Biochemist: The target is an archaeal OB domain-containing protein: MNSYSPQYRPSAKPRRISEIKTADEQIQVVGLIVDKRESSIVLDDGSGRINVLFEDPGLVKDVDVGSKVRVFGTPLNIEDTHEIHAEIIQKLDKLDLDLYKKVIHEVRKFEKELQQ

The starting minibinder is: NKEKREKFFGDDGEYYLKINAENVLKGLLPIFVRKNKKEIKKKIEEAEEAGSEELKKKVERLIKKFIQAVETIKELIKNQ

Structure prediction before any mutation:
């Protein structure tokens, strides 16, 4: 019997930007790039905006302002700033963003019930 | 980066990444189902071990809400 479920690594949790918490570990967020800088982008998903920081500029070589992307990473320093340290940025060319928001709303609604 | 993918995707990482890259919406439902079925199974086992009717009733409500969420998400995606 393996009593240490911790070797199982859970998938990154989908989050709306407005719902990101310091306790969240690995998250995924989908939205539009509204600003692109050398070592960061700003992502807007309709619920909020968040700075996405990365070390490898190659993560954003194929995306620009207006691109729909999914960002996988870890939330950072939440109190007065909304930041994610990104590990993966994935371009999503054909995403219906409004429909994605509705799906994520239902996902988060149930997850909140599960935590009660 | 294969190592980074494994860090964020767990046991279903490569399939999850591939599906979501091509059709993010269709990929959300299986992941939601698999993840929360595991959590609900844990709660069922805890309620049975405790022998608590209160916990069993709580789990039954969660299962009902889970099914409702799955059907809502399925209908949203189906109308694509």
């Amino acid at each position: 019997m393996n009593s240490y479920s911790p070797q199982y690594r859970p998938s990154a949790k989908p989050r709306r930007i407005s719902e990101i918490k310091t306790a969240d570990e690995q998250i995924q967020v989908v939205g539009l790039i509204v600003d692109k800088r050398e070592s960061s982008i700003v992502l807007d998903d309709g619920s909020g905006r968040i700075n996405v920081l990365f070390e490898d500029p190659g993560l954003v070589k194929d995306v620009d302002v207006g691109s729909k992307v999914r960002v996988f990473g870890t939330p950072l320093n939440i109190e007065d700033t909304h930041e994610i340290h990104a590990e993966i940025i994935q371009k999503l060319d054909k995403l219906d963003l409004d429909l994605y928001k509705k799906v994520i709303h239902e996902v988060r609604k149930f997850e909140k019930e599960l935590q009660q | 980066n294969k190592e980074k993918r494994e860090k964020f995707f767990g046991d279903d990482g490569e399939y999850y990444l591939k599906i979501n890259a091509e059709n993010v919406l269709k990929g959300l439902l299986p992941i939601f189902v698999r993840k929360n079925k595991k959590e609900i199974k844990k709660k069922i086992e805890e309620a049975e071990e405790a022998g608590s009717e209160e916990l069993k009733k709580k789990v039954e409500r969660l299962i009902k809400k889970f099914i409702q969420a799955v059907e809502t998400i399925k209908e949203l995606i189906k109308n694509q």

Structural biologist: Every structure and outcome here is a computed prediction, not a laboratory measurement.

Biochemist: Take F8→W with L28→T. Binder F8 lies against target A12, Q26, F72, G73 and E87, and L28 against target Y100, V103 and I104. True or false: this mutant is predicted to bind less tightly than the start.

Structural biologist: False; it is predicted to bind more tightly and becomes the parent for further substitutions. W8 keeps the old contacts, reaches target I88 and hydrogen-bonds to E87, while T28 touches only V103. The larger ring and its NH may explain the gain, but neither substitution is tested alone.

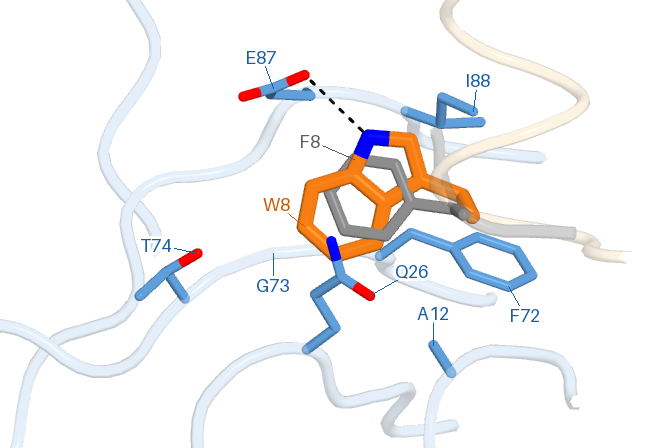
F8→W, with the old side chain gray, the new one orange and target residues, including F72, E87 and I88, blue. These views use one predicted model apiece and draw its polar contacts as dashes; the text follows the consensus of the predictions, so the two can differ.

Biochemist: Binder K35 touches target Y8 and forms a salt bridge with E111. Does K35→R favour or disfavour binding?

Structural biologist: It favours predicted binding and is carried forward. Arginine keeps the bridge, meets target P10, and hydrogen-bonds to the S11 side chain and the S11 and A12 backbone. Its broad guanidinium group probably suits this loop's oxygens.

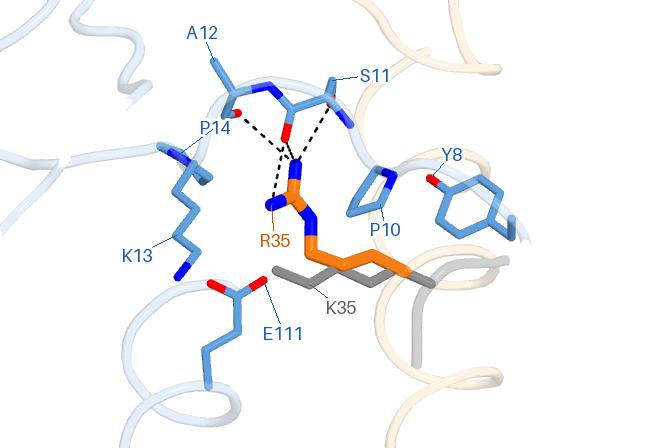
K35→R beside target P10, S11, A12 and E111.

Biochemist: Binder K38 touches target Y8 and hydrogen-bonds to its backbone, while K65 rests on target F110 and pairs with E113. Is K38→R with K65→Y a stronger binder than the parent?

Structural biologist: No, it is modelled as about equivalent, so the parent stays. Both new residues keep the packing but lose the polar bonds, which may be dispensable or offset by gains elsewhere.

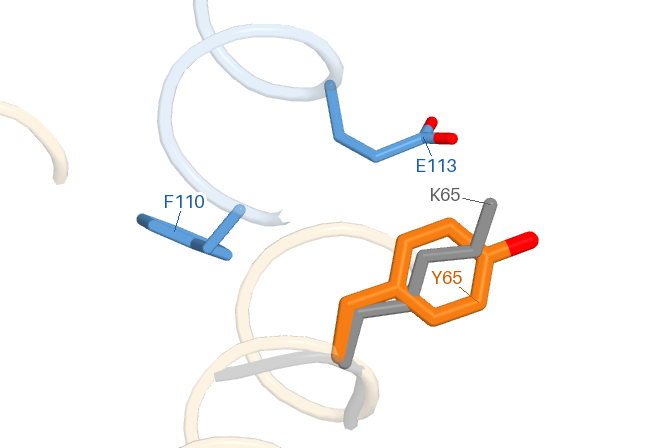
K65→Y beside target F110 and E113.

Biochemist: F9, in the binder's first helix, sits on target F72 and I88. True or false: F9→Q loosens predicted binding.

Structural biologist: True, and it is dropped. Glutamine only grazes target R9 and S11, and binder W8 loses its packing against A12. A polar amide seems a poor cover for the hydrophobic patch on these strands.

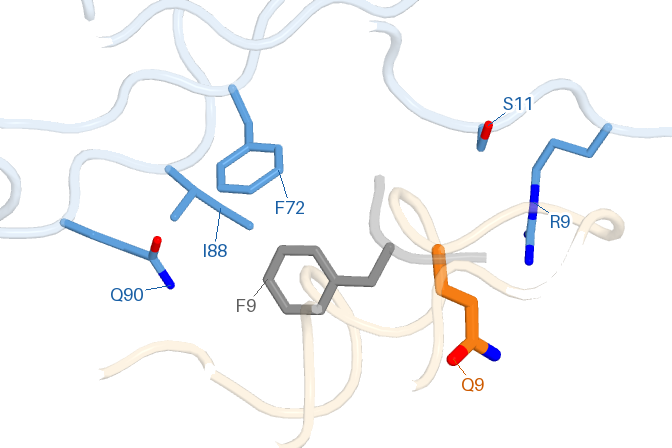
F9→Q with target R9, S11, F72 and I88.

Biochemist: In the binder's third helix, F32 contacts target V107 and F110. Does F32→V help or hurt?

Structural biologist: It hurts predicted binding, so F32 stays. Valine holds V107 but loses F110, suggesting that this site needs reach as well as hydrophobicity.

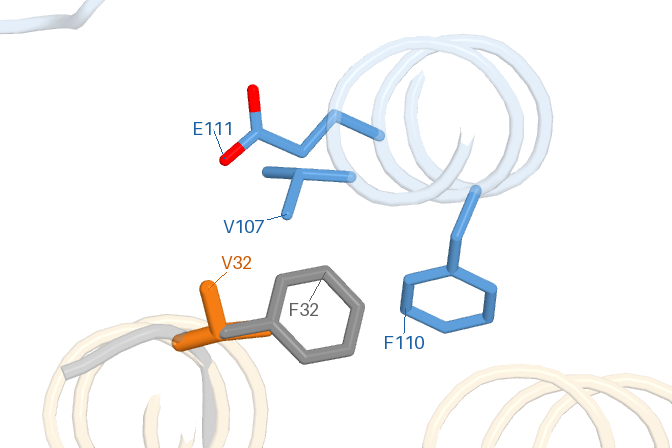
F32→V near target V107 and F110.

Biochemist: Binder K7 touches target Q26 and salt-bridges to E87, and L25 lies on target L99 and Y100. Does K7→Q with L25→D make a stronger binder?

Structural biologist: Yes, stronger in the prediction, and this is the new parent. Q7 just brushes Q26, and D25 has no stable partner. Binder K4 takes over the bridge to target E87, W8 loses its hydrogen bond there, and binder E22 and V24 gain target L92 and L99, respectively. These exchanges don't clearly explain the improvement, and neither substitution can be credited alone.

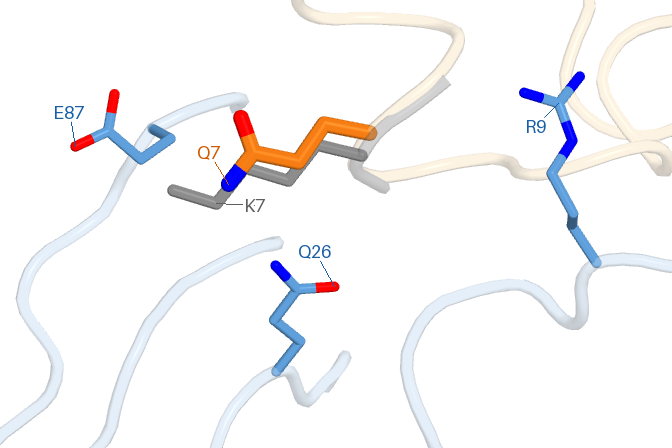
K7→Q with target R9, Q26 and E87.

Biochemist: G10, in a binder loop, lightly touches target R9, P10 and S11. True or false: G10→Y binds less tightly than the parent.

Structural biologist: True; predicted binding is far weaker, so glycine stays. Tyrosine meets target Y8, but the binder shifts, and its K4 and W8 come off target I88. The loop may need glycine's small size or backbone freedom.

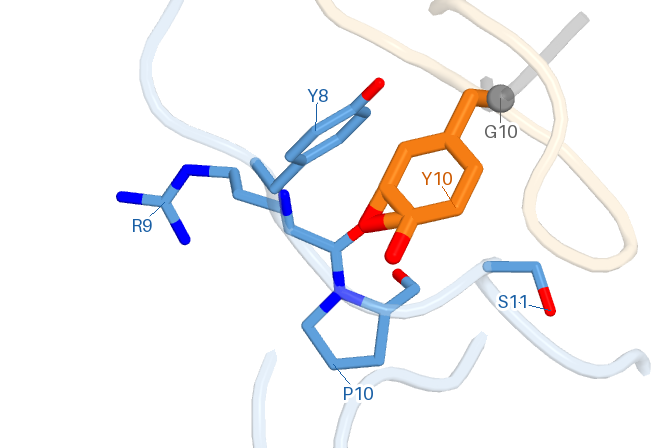
G10→Y beside target Y8, R9, P10 and S11.

Biochemist: Binder N36 rests against target F110, and K43 against target L114. How does N36→Y with K43→I affect binding?

Structural biologist: It strongly disfavours predicted binding and is discarded. The mutant cannot be placed reliably on the target, so there are no new contacts to interpret. Tyrosine might crowd F110, but that is a guess.

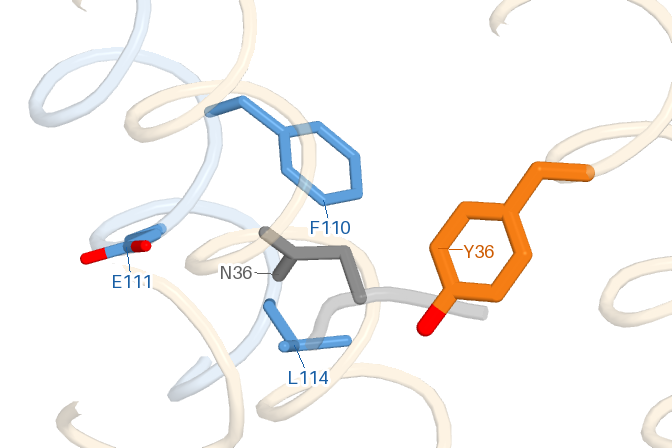
N36→Y overlaid on the parent's pose, with target F110, E111 and L114.

Biochemist: A21, in the binder's second helix, skims target R70, Q90, L92 and L95. Is the A21→F mutant a stronger binder?

Structural biologist: No, it is computed to be far weaker, and alanine stays. The ring only grazes target K94 and L95, while binder E22 and T28 lose target L92 and Y100. Extra bulk probably pushes these neighbours away.

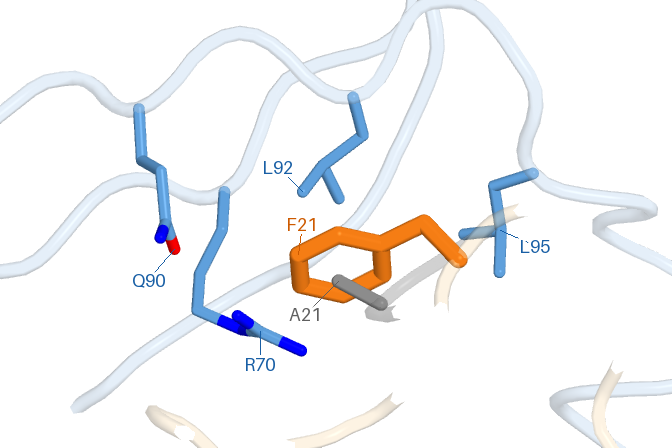
A21→F, with the parent overlaid on the mutant's pose, near target R70, Q90, L92 and L95.

Biochemist: Binder R34 leans on target Y8. True or false: R34→A weakens predicted binding.

Structural biologist: True, by a large margin, so R34 is retained. Alanine makes no lasting contact, the binder moves, and its D11 loses its hold on target Y8 and the R9 backbone. The long arginine may help keep that target loop in place.

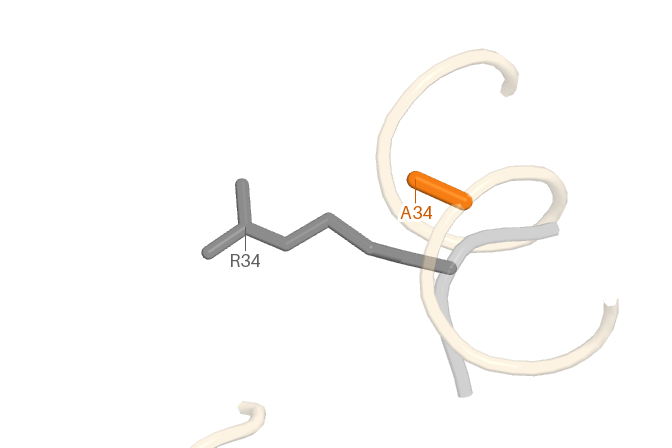
R34→A, with the parent overlaid on the mutant's pose and no target residue close enough to draw.

Biochemist: Return to binder F32, on target V107 and F110. Is F32→R favourable or unfavourable?

Structural biologist: Very unfavourable in the prediction, with no dependable binding arrangement, and it is dropped. A charge probably suits this hydrophobic surface even less than the short valine does.

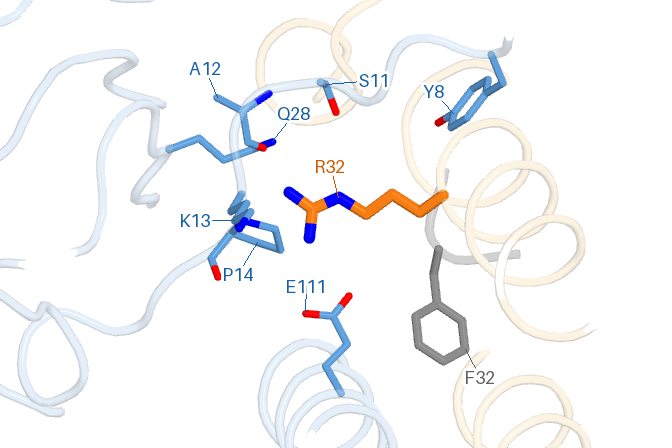
F32→R overlaid on the parent's pose, with target Y8, S11, P14 and E111.

Biochemist: Binder D12 hydrogen-bonds to target Y8. Binder Y16, also in a loop, lies against target R70 and F72 and hydrogen-bonds to S11, Q28 and, through its backbone, Q90. Does D12→N with Y16→M bind more strongly?

Structural biologist: No, it is expected to bind far more weakly, and the parent stands. In a shifted pose, N12 makes only glancing contacts, while M16 meets target P14, Q28 and I104 and bonds to R70 through its backbone. Losing tyrosine's ring and hydroxyl plausibly matters, though D12→N may contribute.

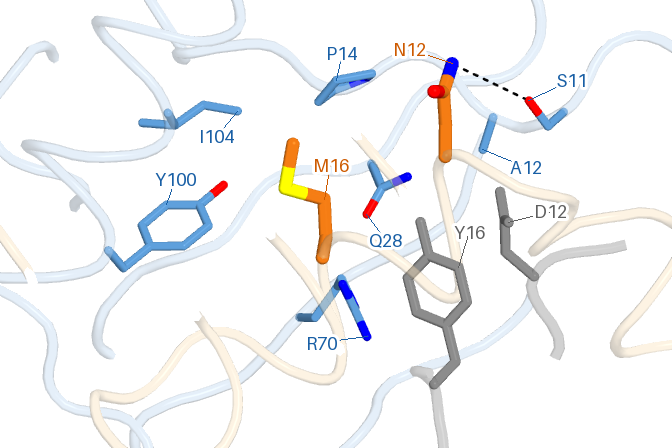
D12→N and Y16→M, with the parent overlaid on the mutant's pose, near target P14, Q28, R70 and I104.

Biochemist: Binder D11 touches target Y8 and holds R9 through a salt bridge and backbone hydrogen bonds. True or false: D11→M binds less tightly.

Structural biologist: True, far less tightly as modelled, so D11 stays. Methionine merely brushes target S11, and binder W8 and D12 lose hydrogen bonds too. Aspartate's charge and acceptor oxygens seem to fasten the two loops together.

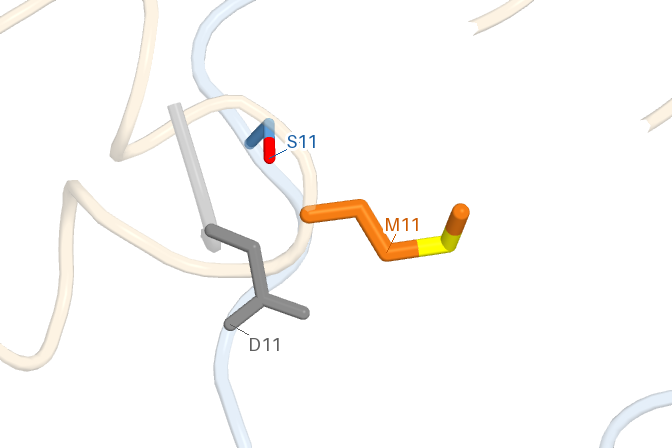
D11→M, with the parent overlaid on the mutant's pose, near target S11.

Biochemist: What does Y16→Q do to binding, given that the tyrosine spans target S11, Q28, R70, F72 and Q90?

Structural biologist: It greatly reduces predicted binding and is set aside. Glutamine hydrogen-bonds to S11 and R70 but gives up Q28, F72 and Q90. Polar bonding apparently cannot replace the aromatic ring.

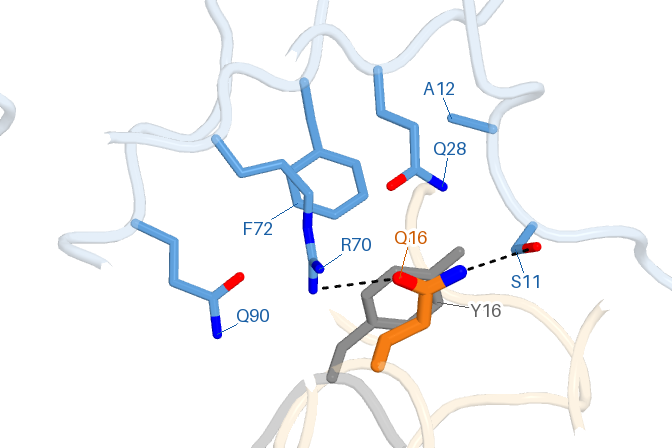
Y16→Q among target S11, Q28, R70, F72 and Q90.

Biochemist: F66, in the binder's fourth helix, touches target F110. Is F66→H stronger than the parent?

Structural biologist: No, predicted binding is roughly equal, and the parent is kept. Histidine also rests on F110, so a smaller, more polar ring seems sufficient here.

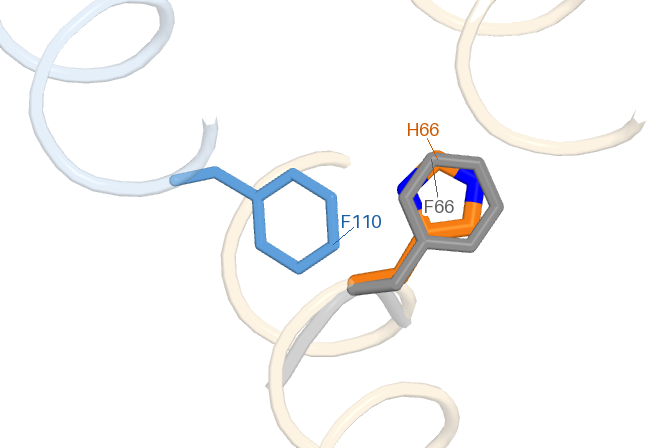
F66→H beside target F110.

Biochemist: Now pair Y16→W with K65→R. Binder Y16 links target S11 to the strands around F72, and K65 touches target F110 and salt-bridges to E113. True or false: predicted binding weakens.

Structural biologist: True, sharply, and neither is kept. W16 contacts only target R70, while R65 keeps its packing without the bridge. The earlier mutant containing K65→Y tolerates losing that bridge, so an ill-fitting tryptophan is the likelier cause, though it isn't isolated.

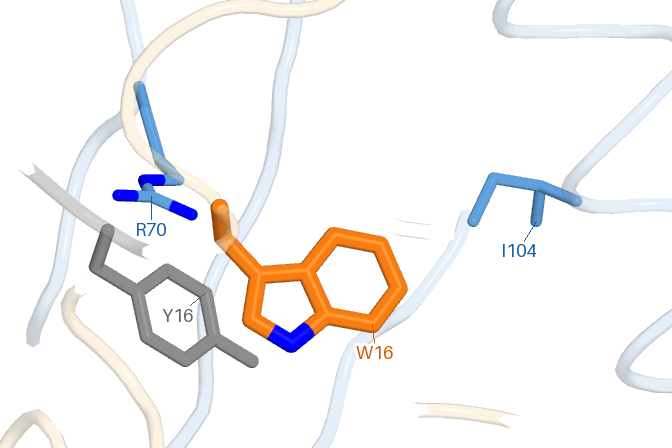
Y16→W, with the parent overlaid on the mutant's pose, near target R70 and I104.

Biochemist: Binder E39 lies on target L114, and the terminal Q80 on target L99. Does E39→R with Q80→E favour binding?

Structural biologist: It heavily disfavours computed binding and is rejected. Both contacts persist and R39 gains a salt bridge to target E111, but E80 sits near target D96. Repulsion between those acids may contribute, although either substitution could be responsible.

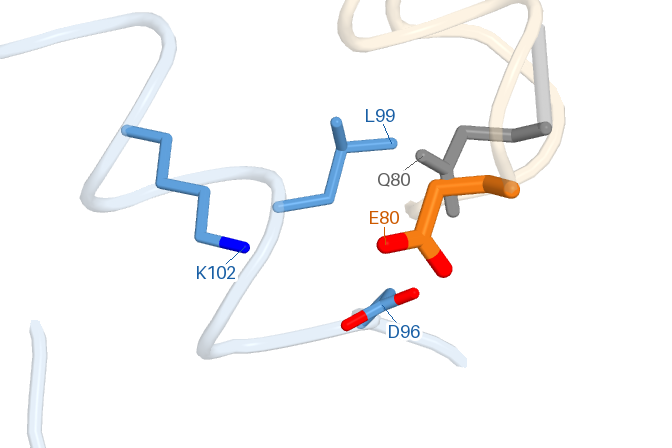
Q80→E near target D96, L99 and K102.

Biochemist: Binder R35 touches target P10 and hydrogen-bonds to S11 and A12, while L76 meets target K102 and V103. Is R35→L with L76→V a stronger binder?

Structural biologist: No, it is predicted to be much weaker, so the parent stays. The pose changes, L35 lands on target F110, and V76 has no consistent contact. Leucine cannot supply arginine's hydrogen bonds, and valine may be too short, but their effects can't be separated.

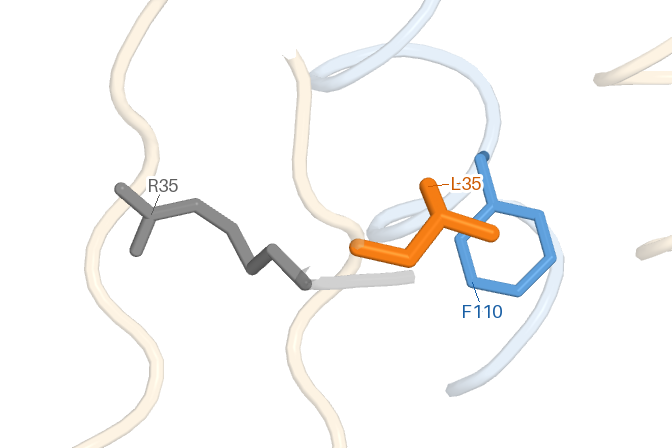
R35→L, with the parent overlaid on the mutant's pose, near target F110.

Biochemist: Binder F9 covers target F72 and I88. True or false: F9→A binds less tightly than the parent.

Structural biologist: True; modelled binding falls steeply, and F9 stays. Alanine only skims target S11, and binder W8, D11 and D12 lose contacts as well. As with glutamine, leaving the hydrophobic patch uncovered seems to unsettle the neighbours.

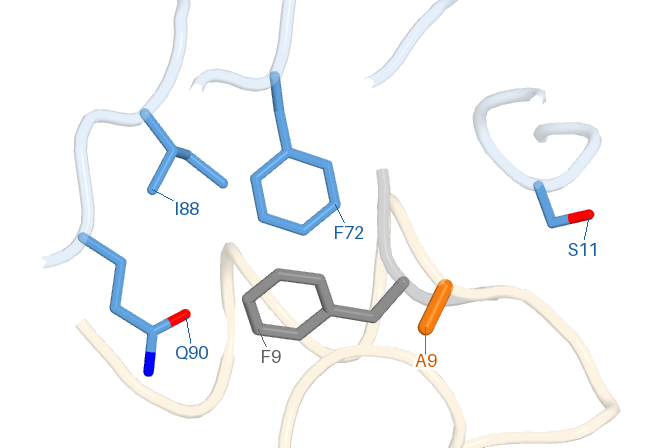
F9→A with target S11, F72, I88 and Q90.

Biochemist: Which design is best overall?

Structural biologist: The one carrying K7→Q, F8→W, L25→D, L28→T and K35→R. Its interface is modelled with confidence, and it is predicted to bind far better than the start: NKEKREQWFGDDGEYYLKINAENVDKGTLPIFVRRNKKEIKKKIEEAEEAGSEELKKKVERLIKKFIQAVETIKELIKNQ

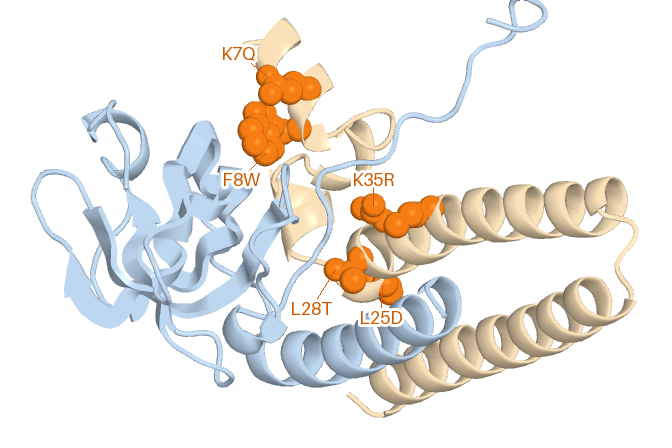
The final complex, with the target pale blue, the binder pale orange and side chains that differ from the start as orange spheres.

Biochemist: What does this target want from a binder?

Structural biologist: The predictions favour aromatic binder residues W8 and F9 over target F72 and I88, and tyrosine at 16 for both packing and hydrogen bonds. Along the target loop from Y8 to A12, they favour aspartate at binder position 11 and arginines at 34 and 35. Target V107 and F110 suit a large hydrophobic residue at binder position 32, whereas 38, 65 and 66 tolerate the replacements tried.

They disfavour bulk at binder positions 10 and 21, small or polar replacements for F9 and F32, and possibly an acid near target D96.